# Minibinder contacts with a YncE family protein

Target, a YncE family protein from Gammaproteobacteria (possibly one domain of it): SPDETLLYATSFEANALSVINVATGEIIQSITTGAHPDSFILSRDGTKAWVMNRTSNSVSAIDLVAYQHVADIPLEKYDGTGT

Starting minibinder, 94 residues: SKSKSFLSIKLQKKFSDDDFAEELAKVFDVILSLMAKFLKNVDPDVIEELKELKEKYDNEDNKIEFFDEMKEILEKNFDLEFDEDTLSFRIRKR

Co-folded model of the target and the binder:
């Protein structure tokens, strides 16, 4: 079967989620996120990622099957607290 | 602040505790490459120490010792957050 050992990485300055094939060491895709990604989580089936963007205060929803950015989801409003 | 540099890494699947250290040894070179690329101002002696550790354990079966020694080196030189349930690392320069 396909060797599906993949590694996902974000770095604060890259503004992207990188997908790396462990067997080759090559970055397969870099999927643009919002500003300054901090951390992310993966869905249980590994088909989606949710990237926390510290500077844009949002979550990037990423499709890991199609390798594409789906949406940015604002976390909350700091400019007016709930308006 | 913008001056902080950090790297968050996750593997696609969670493995058992016995398998985790073994899988980390397989991905170790990729992790070092990402650290060099995305963490600024990393002491090259630290990178070399990690490479020497991998060479020490390439021919050995005790992957738990490899993982423990790797973690010790990283914790000495960086702020390390590790979650074995999700196979994730967050590495930040001090």
């Amino acid at each position: 079967s396909p060797d599906e050992t993949l590694l996902y990485a974000t770095s604060f300055e890259a503004n992207a989620l990188s997908v790396i094939n462990v067997a080759t060491g090559e970055i397969i895709q870099s999927i643009t996120t919002g500003a300054h990604p901090d951390s992310f989580i993966l869905s249980r089936d590994g088909t989606k990622a949710w990237v926390m963007n510290r500077t844009s205060n949002s979550v990037s929803a990423i499709d890991l099957v199609a390798y594409q950015h789906v949406a940015d989801i604002p976390l909350e409003k700091y400019d007016g607290t709930g308006t | 602040s913008k001056s902080k540099s950090f790297l968050s890494i996750k593997l696609q699947k969670k493995f058992s505790d016995d398998d985790f250290a073994e899988e980390l040894a397989k991905v170790f070179d990729v992790i070092l490459s990402l650290m060099a690329k995305f963490l600024k101002n990393v002491d090259p002696d630290v990178i070399e120490e990690l490479k020497e550790l991998k060479e020490k354990y390439d021919n050995e079966d005790n992957k738990i010792e490899f993982f423990d020694e790797m973690k010790e080196i990283l914790e000495k030189n960086f702020d390390l957050e590790f979650d074995e349930d999700t196979l994730s690392f967050r590495i930040r320069k001090r």

The site was built mostly of beta strands. The binder's first strand paired with one of them, with binder F6, S8, K10 and Q12 making backbone hydrogen bonds to target F12, T10, Y8 and L6, respectively. Side chains from this strand also reached a neighboring target strand, D38 to L42. The binder's first helix covered a hydrophobic patch formed by target L7, I20 and V22, and binder R90 made a salt bridge with target D38.

All structures and binding effects described here were computed, not measured in a laboratory.

## The paired strand

Round 1 made the change F6->Y on the binder's first strand, where the phenylalanine lay against target F12 and D38. With F6->Y, the predicted interaction was essentially undisturbed, and the change was not kept. Tyrosine preserved those contacts, touched target P37 and hydrogen-bonded to its backbone. The new bond may only have repaid the cost of taking the hydroxyl out of water.

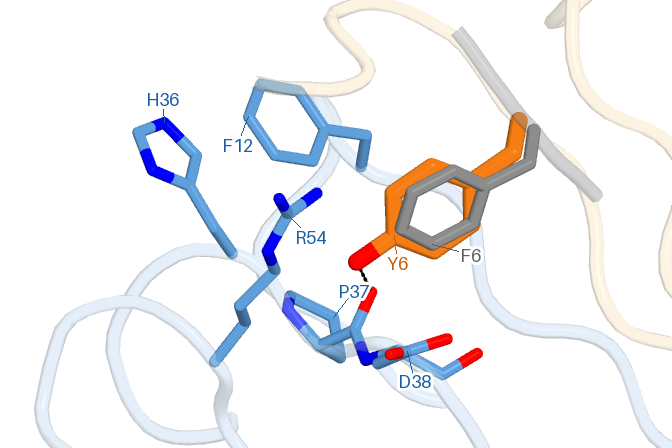
Binder F6->Y, with the old side chain in gray, the new one in orange, and target F12, P37, D38 and R54 in blue. In every panel, a dashed line is a polar contact in that particular model; only those that persist from model to model count as bonds in the text.

Round 2 tried L7->A at the next binder residue, which only grazed target A9 and T10. The variant looked like a worse binder than the running best in the prediction and was dropped. It could not be placed reliably on the target. Since leucine had so little direct contact, its bulk may have supported the binder's own fold.

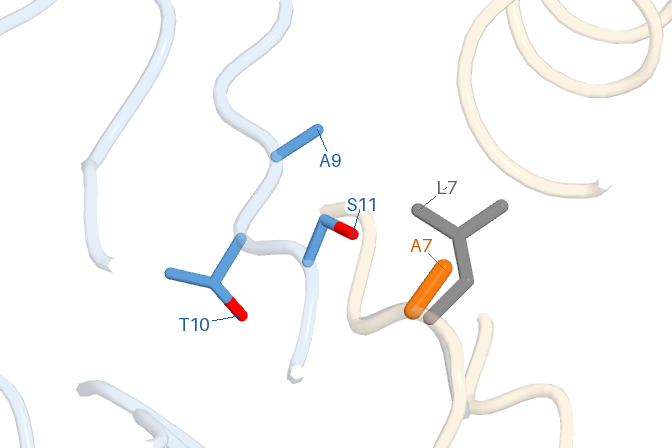
Binder L7->A beside target A9, T10 and S11.

Round 3 introduced S8->K. Besides pairing with target T10, this serine hydrogen-bonded to the backbone of target D38 and rested on F40. S8->K in the binder gave what was likely a poorer binder than the running best, so serine stayed. No dependable bound arrangement emerged, perhaps because a long, charged side chain could not replace a small hydroxyl so near the target backbone.

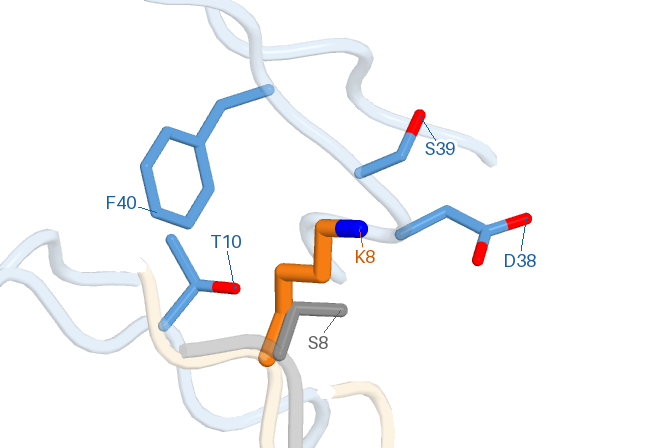
Binder S8->K with target T10, D38, S39 and F40.

Round 4 combined F6->R, K10->Q, K26->Y and F38->I. On the binder's strand, F6 touched target F12 and D38, and K10 lay along target F40, I41 and L42. On its helix, K26 skimmed target V22, and F38 covered target S11 and A14. When assessed, the combination was predicted to underperform the running best and was discarded. Its position on the target was uncertain, and no single change could be blamed.

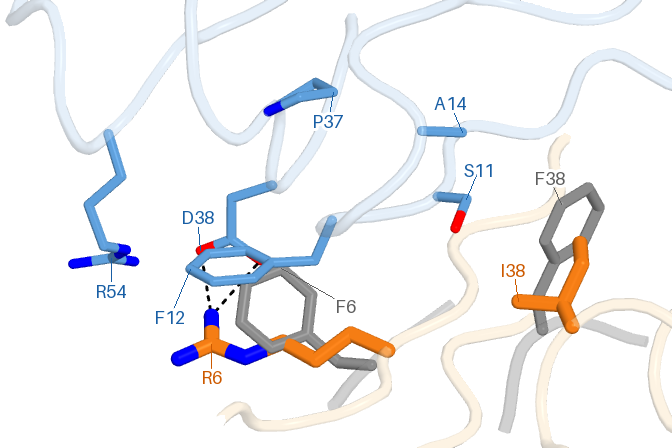
Binder F6->R and F38->I with target S11, F12, A14 and D38.

Round 5 tested L7->D, again replacing the binder leucine that brushed target A9 and T10. The sequence containing it was predicted to bind the target more loosely, and leucine was retained. As with alanine, the complex could not be modelled with confidence. Together the two results suggested that this position favored a sizeable hydrophobic side chain.

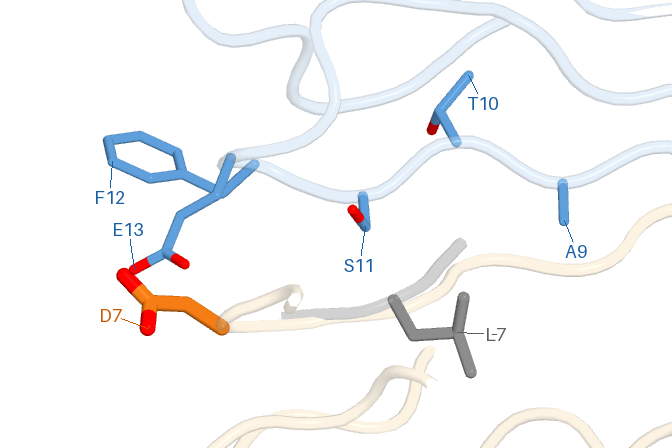
Binder L7->D, laid onto the earlier design's pose, near target A9, T10 and S11.

## The helix and its flanking contacts

Round 6 paired V30->I with F38->R in the binder's first helix. Valine sat on target L7, I20 and V22, and phenylalanine on target S11 and A14. Due to these changes, the modelled interaction was reinforced, and the variant became the running best. Isoleucine kept the hydrophobic contacts and extended to target G25. Arginine lay on target S11 and hydrogen-bonded to S18. Fuller coverage of the patch and a polar partner for the serines were both plausible reasons, but this round did not separate them.

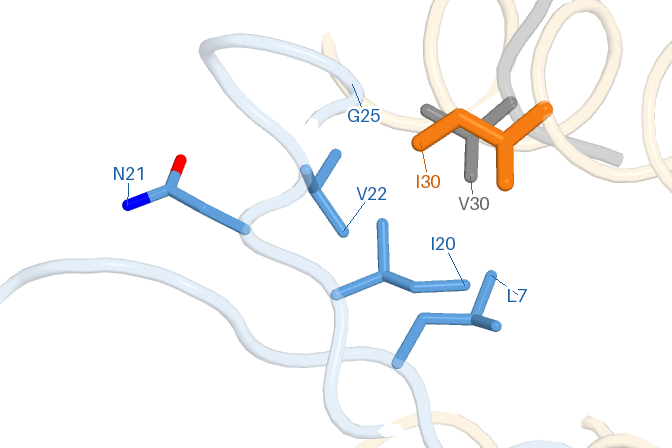
Binder V30->I among target L7, I20, V22 and G25.

Round 7 made E23->D, shortening a helix residue that hydrogen-bonded to target T5. In the prediction, the variant looked like neither a better nor a worse binder than the running best, which kept glutamate. Aspartate also bonded to target T5, so either length of acidic side chain apparently served.

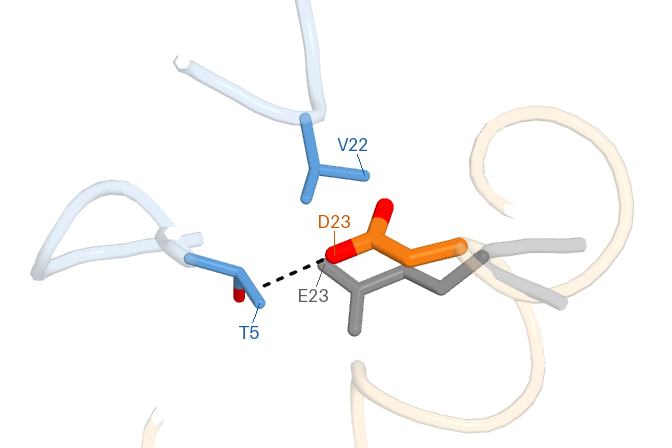
Binder E23->D with target T5 and V22.

Round 8 brought together F6->M, L11->N, K14->H and R38->T. Binder F6 then touched target F12, P37, D38 and R54, while binder L11 lay on target T5 and L7. The binder's loop residue K14 had no consistent partner, and its R38 met target S11 and S18. These changes yielded what was likely a far poorer binder than the running best, and none was kept. No reliable binding geometry was found. Losing the leucine's hydrophobic packing or the arginine's reach could have contributed, though neither was tested alone here.

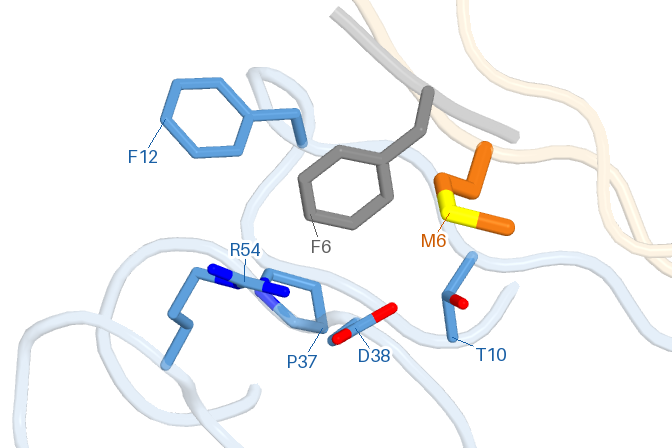
Binder F6->M, laid onto the earlier design's pose, with target F12, P37, D38 and R54.

## The ends of the strand pairing

Round 9 tried Q12->N in the loop just after the binder's first strand. Glutamine paired with the backbone of target L6 and rested against L6 and Y8. On assessment, the binder was predicted to outperform the running best, and it took that place. Asparagine kept those contacts, added hydrogen bonds to the backbone of target E4 and L6, and touched T5. The shorter side chain probably held its amide at a better distance for bonding to the target's main chain.

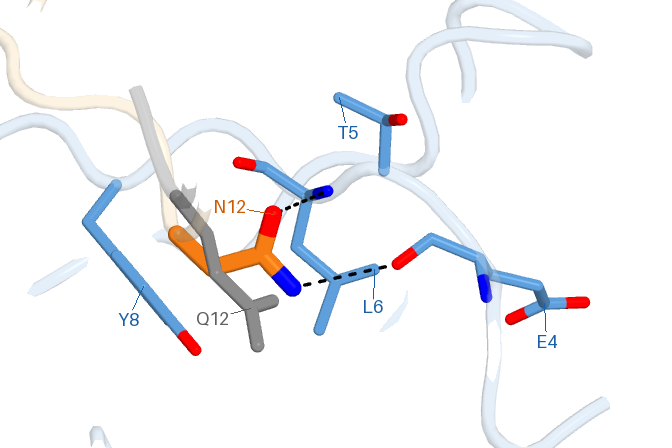
Binder Q12->N against target E4, T5, L6 and Y8.

Round 10 made F6->I at the other end of the pairing, where the ring contacted target F12, D38 and R54. The sequence containing F6->I was predicted to bind the target more tightly and was carried forward. Isoleucine still paired with target F12 and touched F12 and D38, but no longer R54. Binder R90 gained a hydrogen bond to the backbone of target D38, so removing the ring may have let nearby groups settle closer.

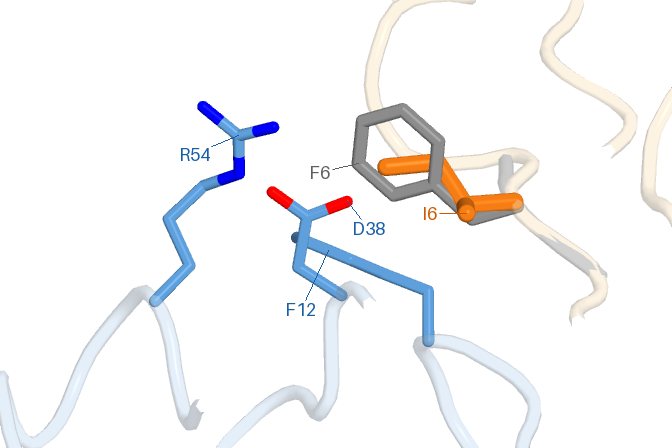
Binder F6->I with target F12, D38 and R54.

Round 11 introduced N12->R, replacing the asparagine bonded to the backbone of target E4 and L6. Due to N12->R, the computed interaction was severely undermined, and asparagine stayed. Arginine kept the strand pairing but lost the extra hydrogen bonds and the contact with target T5. Binder K13 also let go of target D3, and binder I6 stopped packing against target F12 and D38. New bonds from binder K2 and S5 evidently did not compensate. Like glutamine, arginine was probably too long to bond as asparagine did.

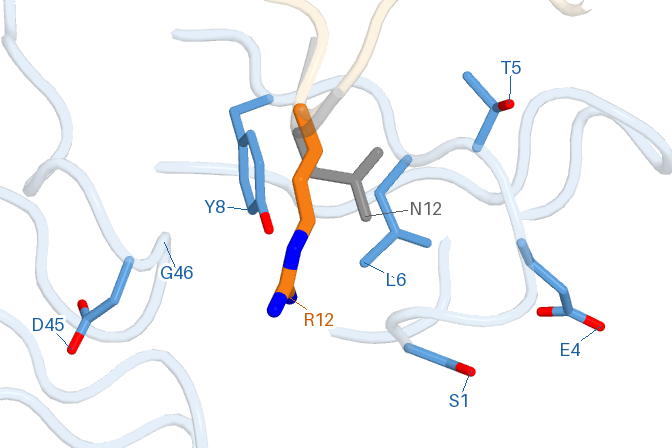
Binder N12->R near target E4, T5, L6 and Y8.

## The surfaces on either side of the strand

Round 12 combined S8->T and K10->Q. Both binder residues lay on target F40, with serine also bonding to the backbone of target D38 and lysine reaching target L42. The modelled variant looked like a worse binder than the running best and was set aside. The new residues made the same contacts as the old, so local contacts did not explain the result. Farther off, binder S5 engaged target D38, while binder I6 lost its packing and binder K40 left target E13, hinting at a shifted fit.

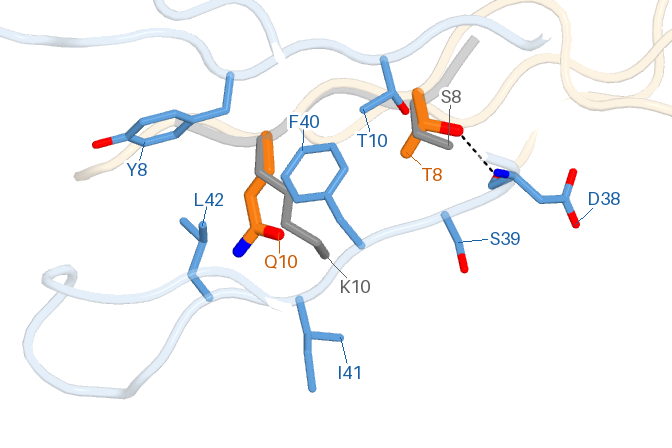
Binder S8->T and K10->Q with target Y8, T10, D38, F40 and L42.

Round 13 tested K26->V on the helix, where lysine made only glancing contact with target V22 and A23. K26->V in the binder produced what was likely a much poorer binder than the running best, and it was rejected. Valine did settle against target V22, but binder I6 lost its packing on target F12 and D38, and binder K13 its bond to target D3. Beta-branched valine is a weak helix former and may have disturbed how the binder sat, although the contacts left the size of the drop unexplained.

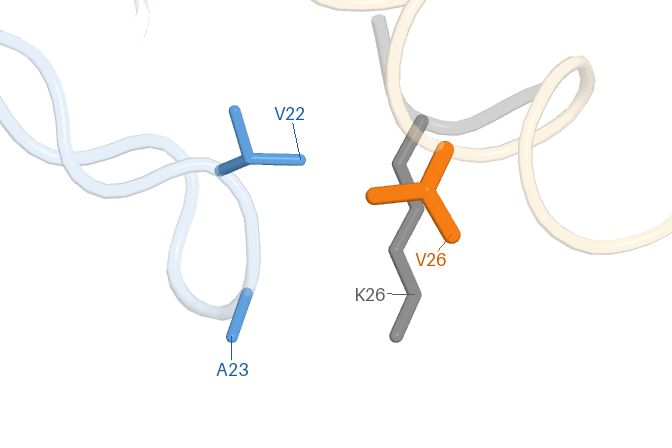
Binder K26->V beside target V22 and A23.

Round 14 made K4->S, I6->A, K10->R and R90->N. Binder K4 touched target F12, binder I6 touched target F12 and D38, and binder K10 lay on target F40 and L42. Binder R90, on the third strand, formed a salt bridge with target D38 but sat near the like-charged target R54. Assessed together, the changes gave a binder expected to outperform the running best, and all were kept.

Binder S4 still touched target F12 and added a hydrogen bond to R54, while binder A6 kept only its backbone pairing. Binder R10 retained its packing and bonded to the backbone of target F40. Binder N90 merely brushed target S39, and binder R92 took over the salt bridge with target D38. Keeping that bridge while easing repulsion from target R54 may have helped, but the credit belonged to the set.

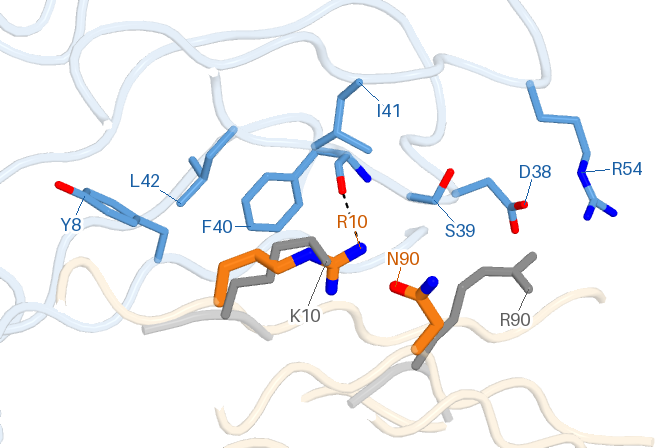
Binder K10->R and R90->N with target D38, S39, F40, L42 and R54.

Round 15 tried I9->L at a strand residue that rested on target L7. The sequence containing it was predicted to bind more loosely, so isoleucine remained. Leucine touched target A9 as well as L7, but the hydrogen bonds from binder R10 to target F40 and from binder S4 to target R54 disappeared. Isoleucine's beta-branching favors strands and may have held the pairing in better shape.

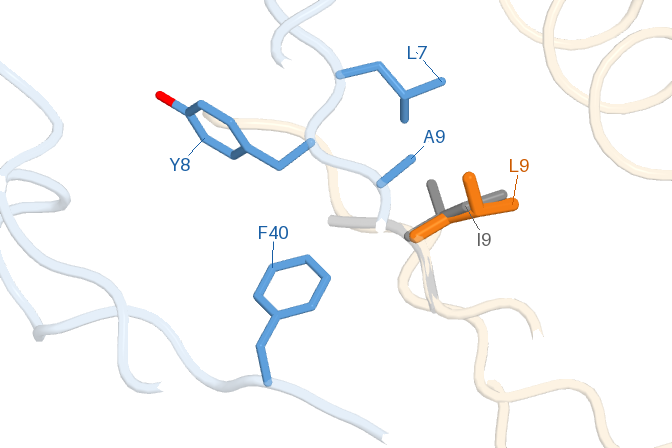
Binder I9->L with target L7, Y8, A9 and F40.

## Around target S11, F12 and D38

Round 16 made A6->I, restoring isoleucine where alanine only paired with the backbone of target F12. Due to A6->I, the predicted interaction was greatly undermined, and alanine was kept. The pairing survived and binder S5 gained a bond to target D38, but the salt bridges from binder R92 to target D38 and from binder K40 to target E13 were lost. Binder R38 also lifted off target S11. Since isoleucine had improved on phenylalanine earlier, its value seemed to depend on its neighbors: here it may have crowded the arrangement that brought binder R92 to target D38.

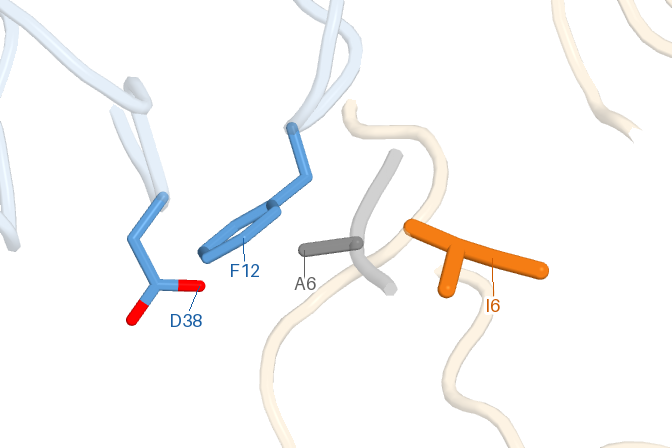
Binder A6->I next to target F12 and D38.

Round 17 introduced S5->P in the loop leading into the first strand, where serine lightly touched target F12. The computed variant looked like a worse binder than the running best and was not adopted. Proline lay against target D38, but binder R92 lost its salt bridge there, and binder S8 lost its hold on target D38 and F40. The rigid ring may have distorted the entry to the strand.

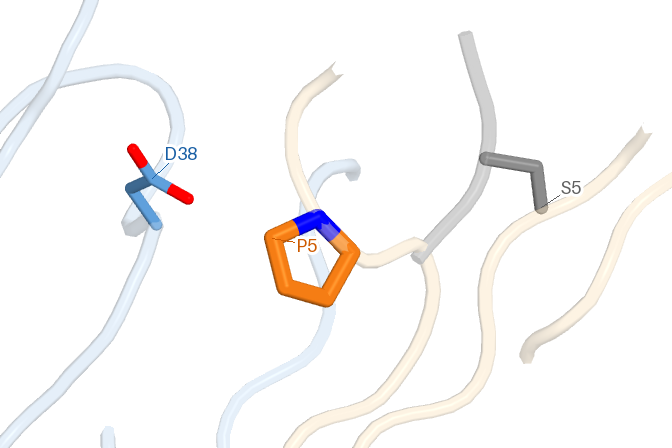
Binder S5->P beside target D38, with the old binder laid onto the new pose.

Round 18 tested R38->N on the helix, where arginine rested on target S11 and hydrogen-bonded to S18. R38->N in the binder made it likely a poorer binder than the running best, and arginine stayed. Asparagine touched and bonded to target S11 but no longer bonded to S18, and binder S4 lost its bond to target R54. Polarity alone seemed insufficient, and arginine's reach probably mattered.

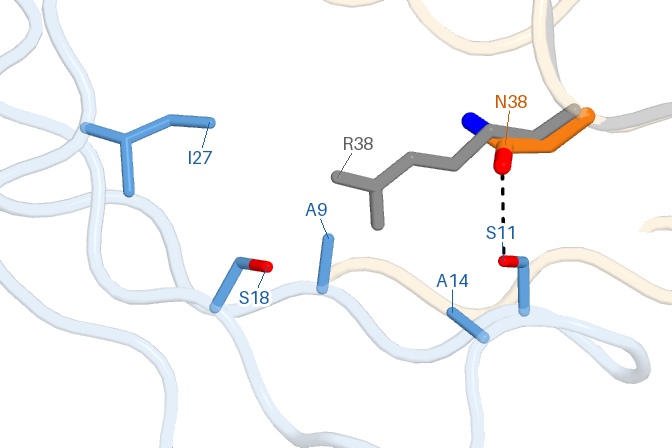
Binder R38->N among target S11, A14 and S18.

Round 19 made S4->K, reverting the loop serine that touched target F12 and bonded to R54. Once assessed, the binder was predicted to perform like the running best, which kept serine. Lysine stayed on target F12 without the hydrogen bond. That bond therefore seemed dispensable, and an unlikely explanation for the outcomes of rounds 14, 15 and 18.

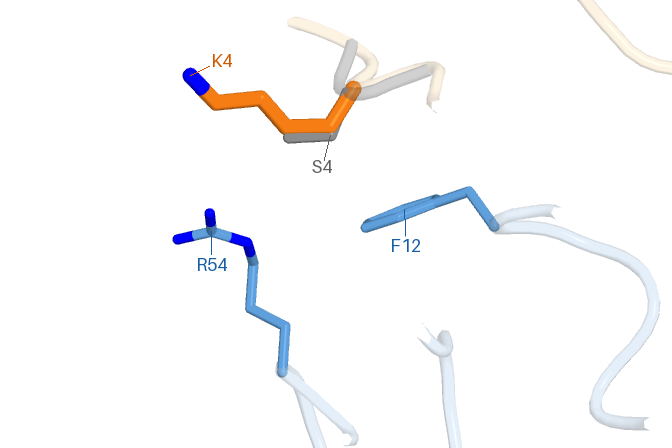
Binder S4->K with target F12 and R54.

## The whole interface

The best design overall came from round 14: SKSSSALSIRLNKKFSDDDFAEELAKVFDIILSLMAKRLKNVDPDVIEELKELKEKYDNEDNKIEFFDEMKEILEKNFDLEFDEDTLSFNIRKR

It differed from the start by K4->S, F6->A, K10->R, Q12->N, V30->I, F38->R and R90->N. It was predicted to be a far better binder than the starting design, and its interface was modelled with confidence.

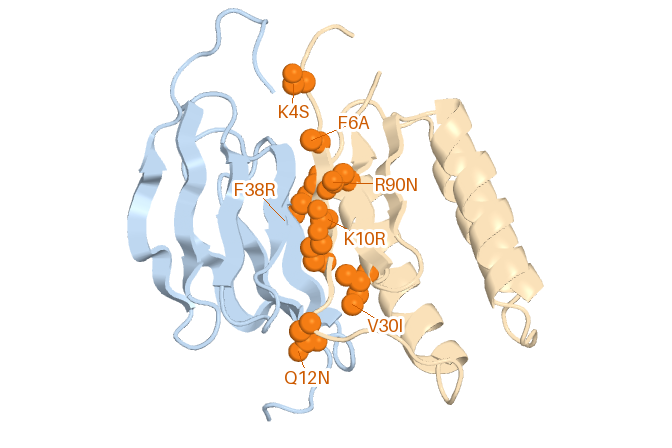
The final complex, with the target in pale blue, the binder in pale orange, and side chains that differ from the start as orange spheres.

The predictions favored a binder strand paired with target L6 to F12 through binder positions 6, 8, 10 and 12. The preferred side chains were a small alanine at 6, given its final neighbors, serine at 8 near target D38, and asparagine at 12 to bond with the target backbone. Arginine at 10 lay along target F40 and L42, and binder R92 paired with target D38 once position 90 was neutral, though these features arrived together. Between the pairing residues, the predictions favored hydrophobic side chains, with leucine at 7, isoleucine at 9 and, less certainly, leucine at 11.

On the helix, the favored design covered target L7, I20 and V22 with hydrophobic V27, I30 and L34, and used a long arginine at 38 to reach target S18. Binder position 23 accepted either acid, and position 4 serine or lysine. The predictions disfavored alanine or aspartate at binder position 7, lysine at 8 and proline at 5, and strongly disfavored arginine at 12, valine at 26 and isoleucine at 6 in the final setting. An added local contact was no guarantee of a better prediction, especially when contacts elsewhere were lost.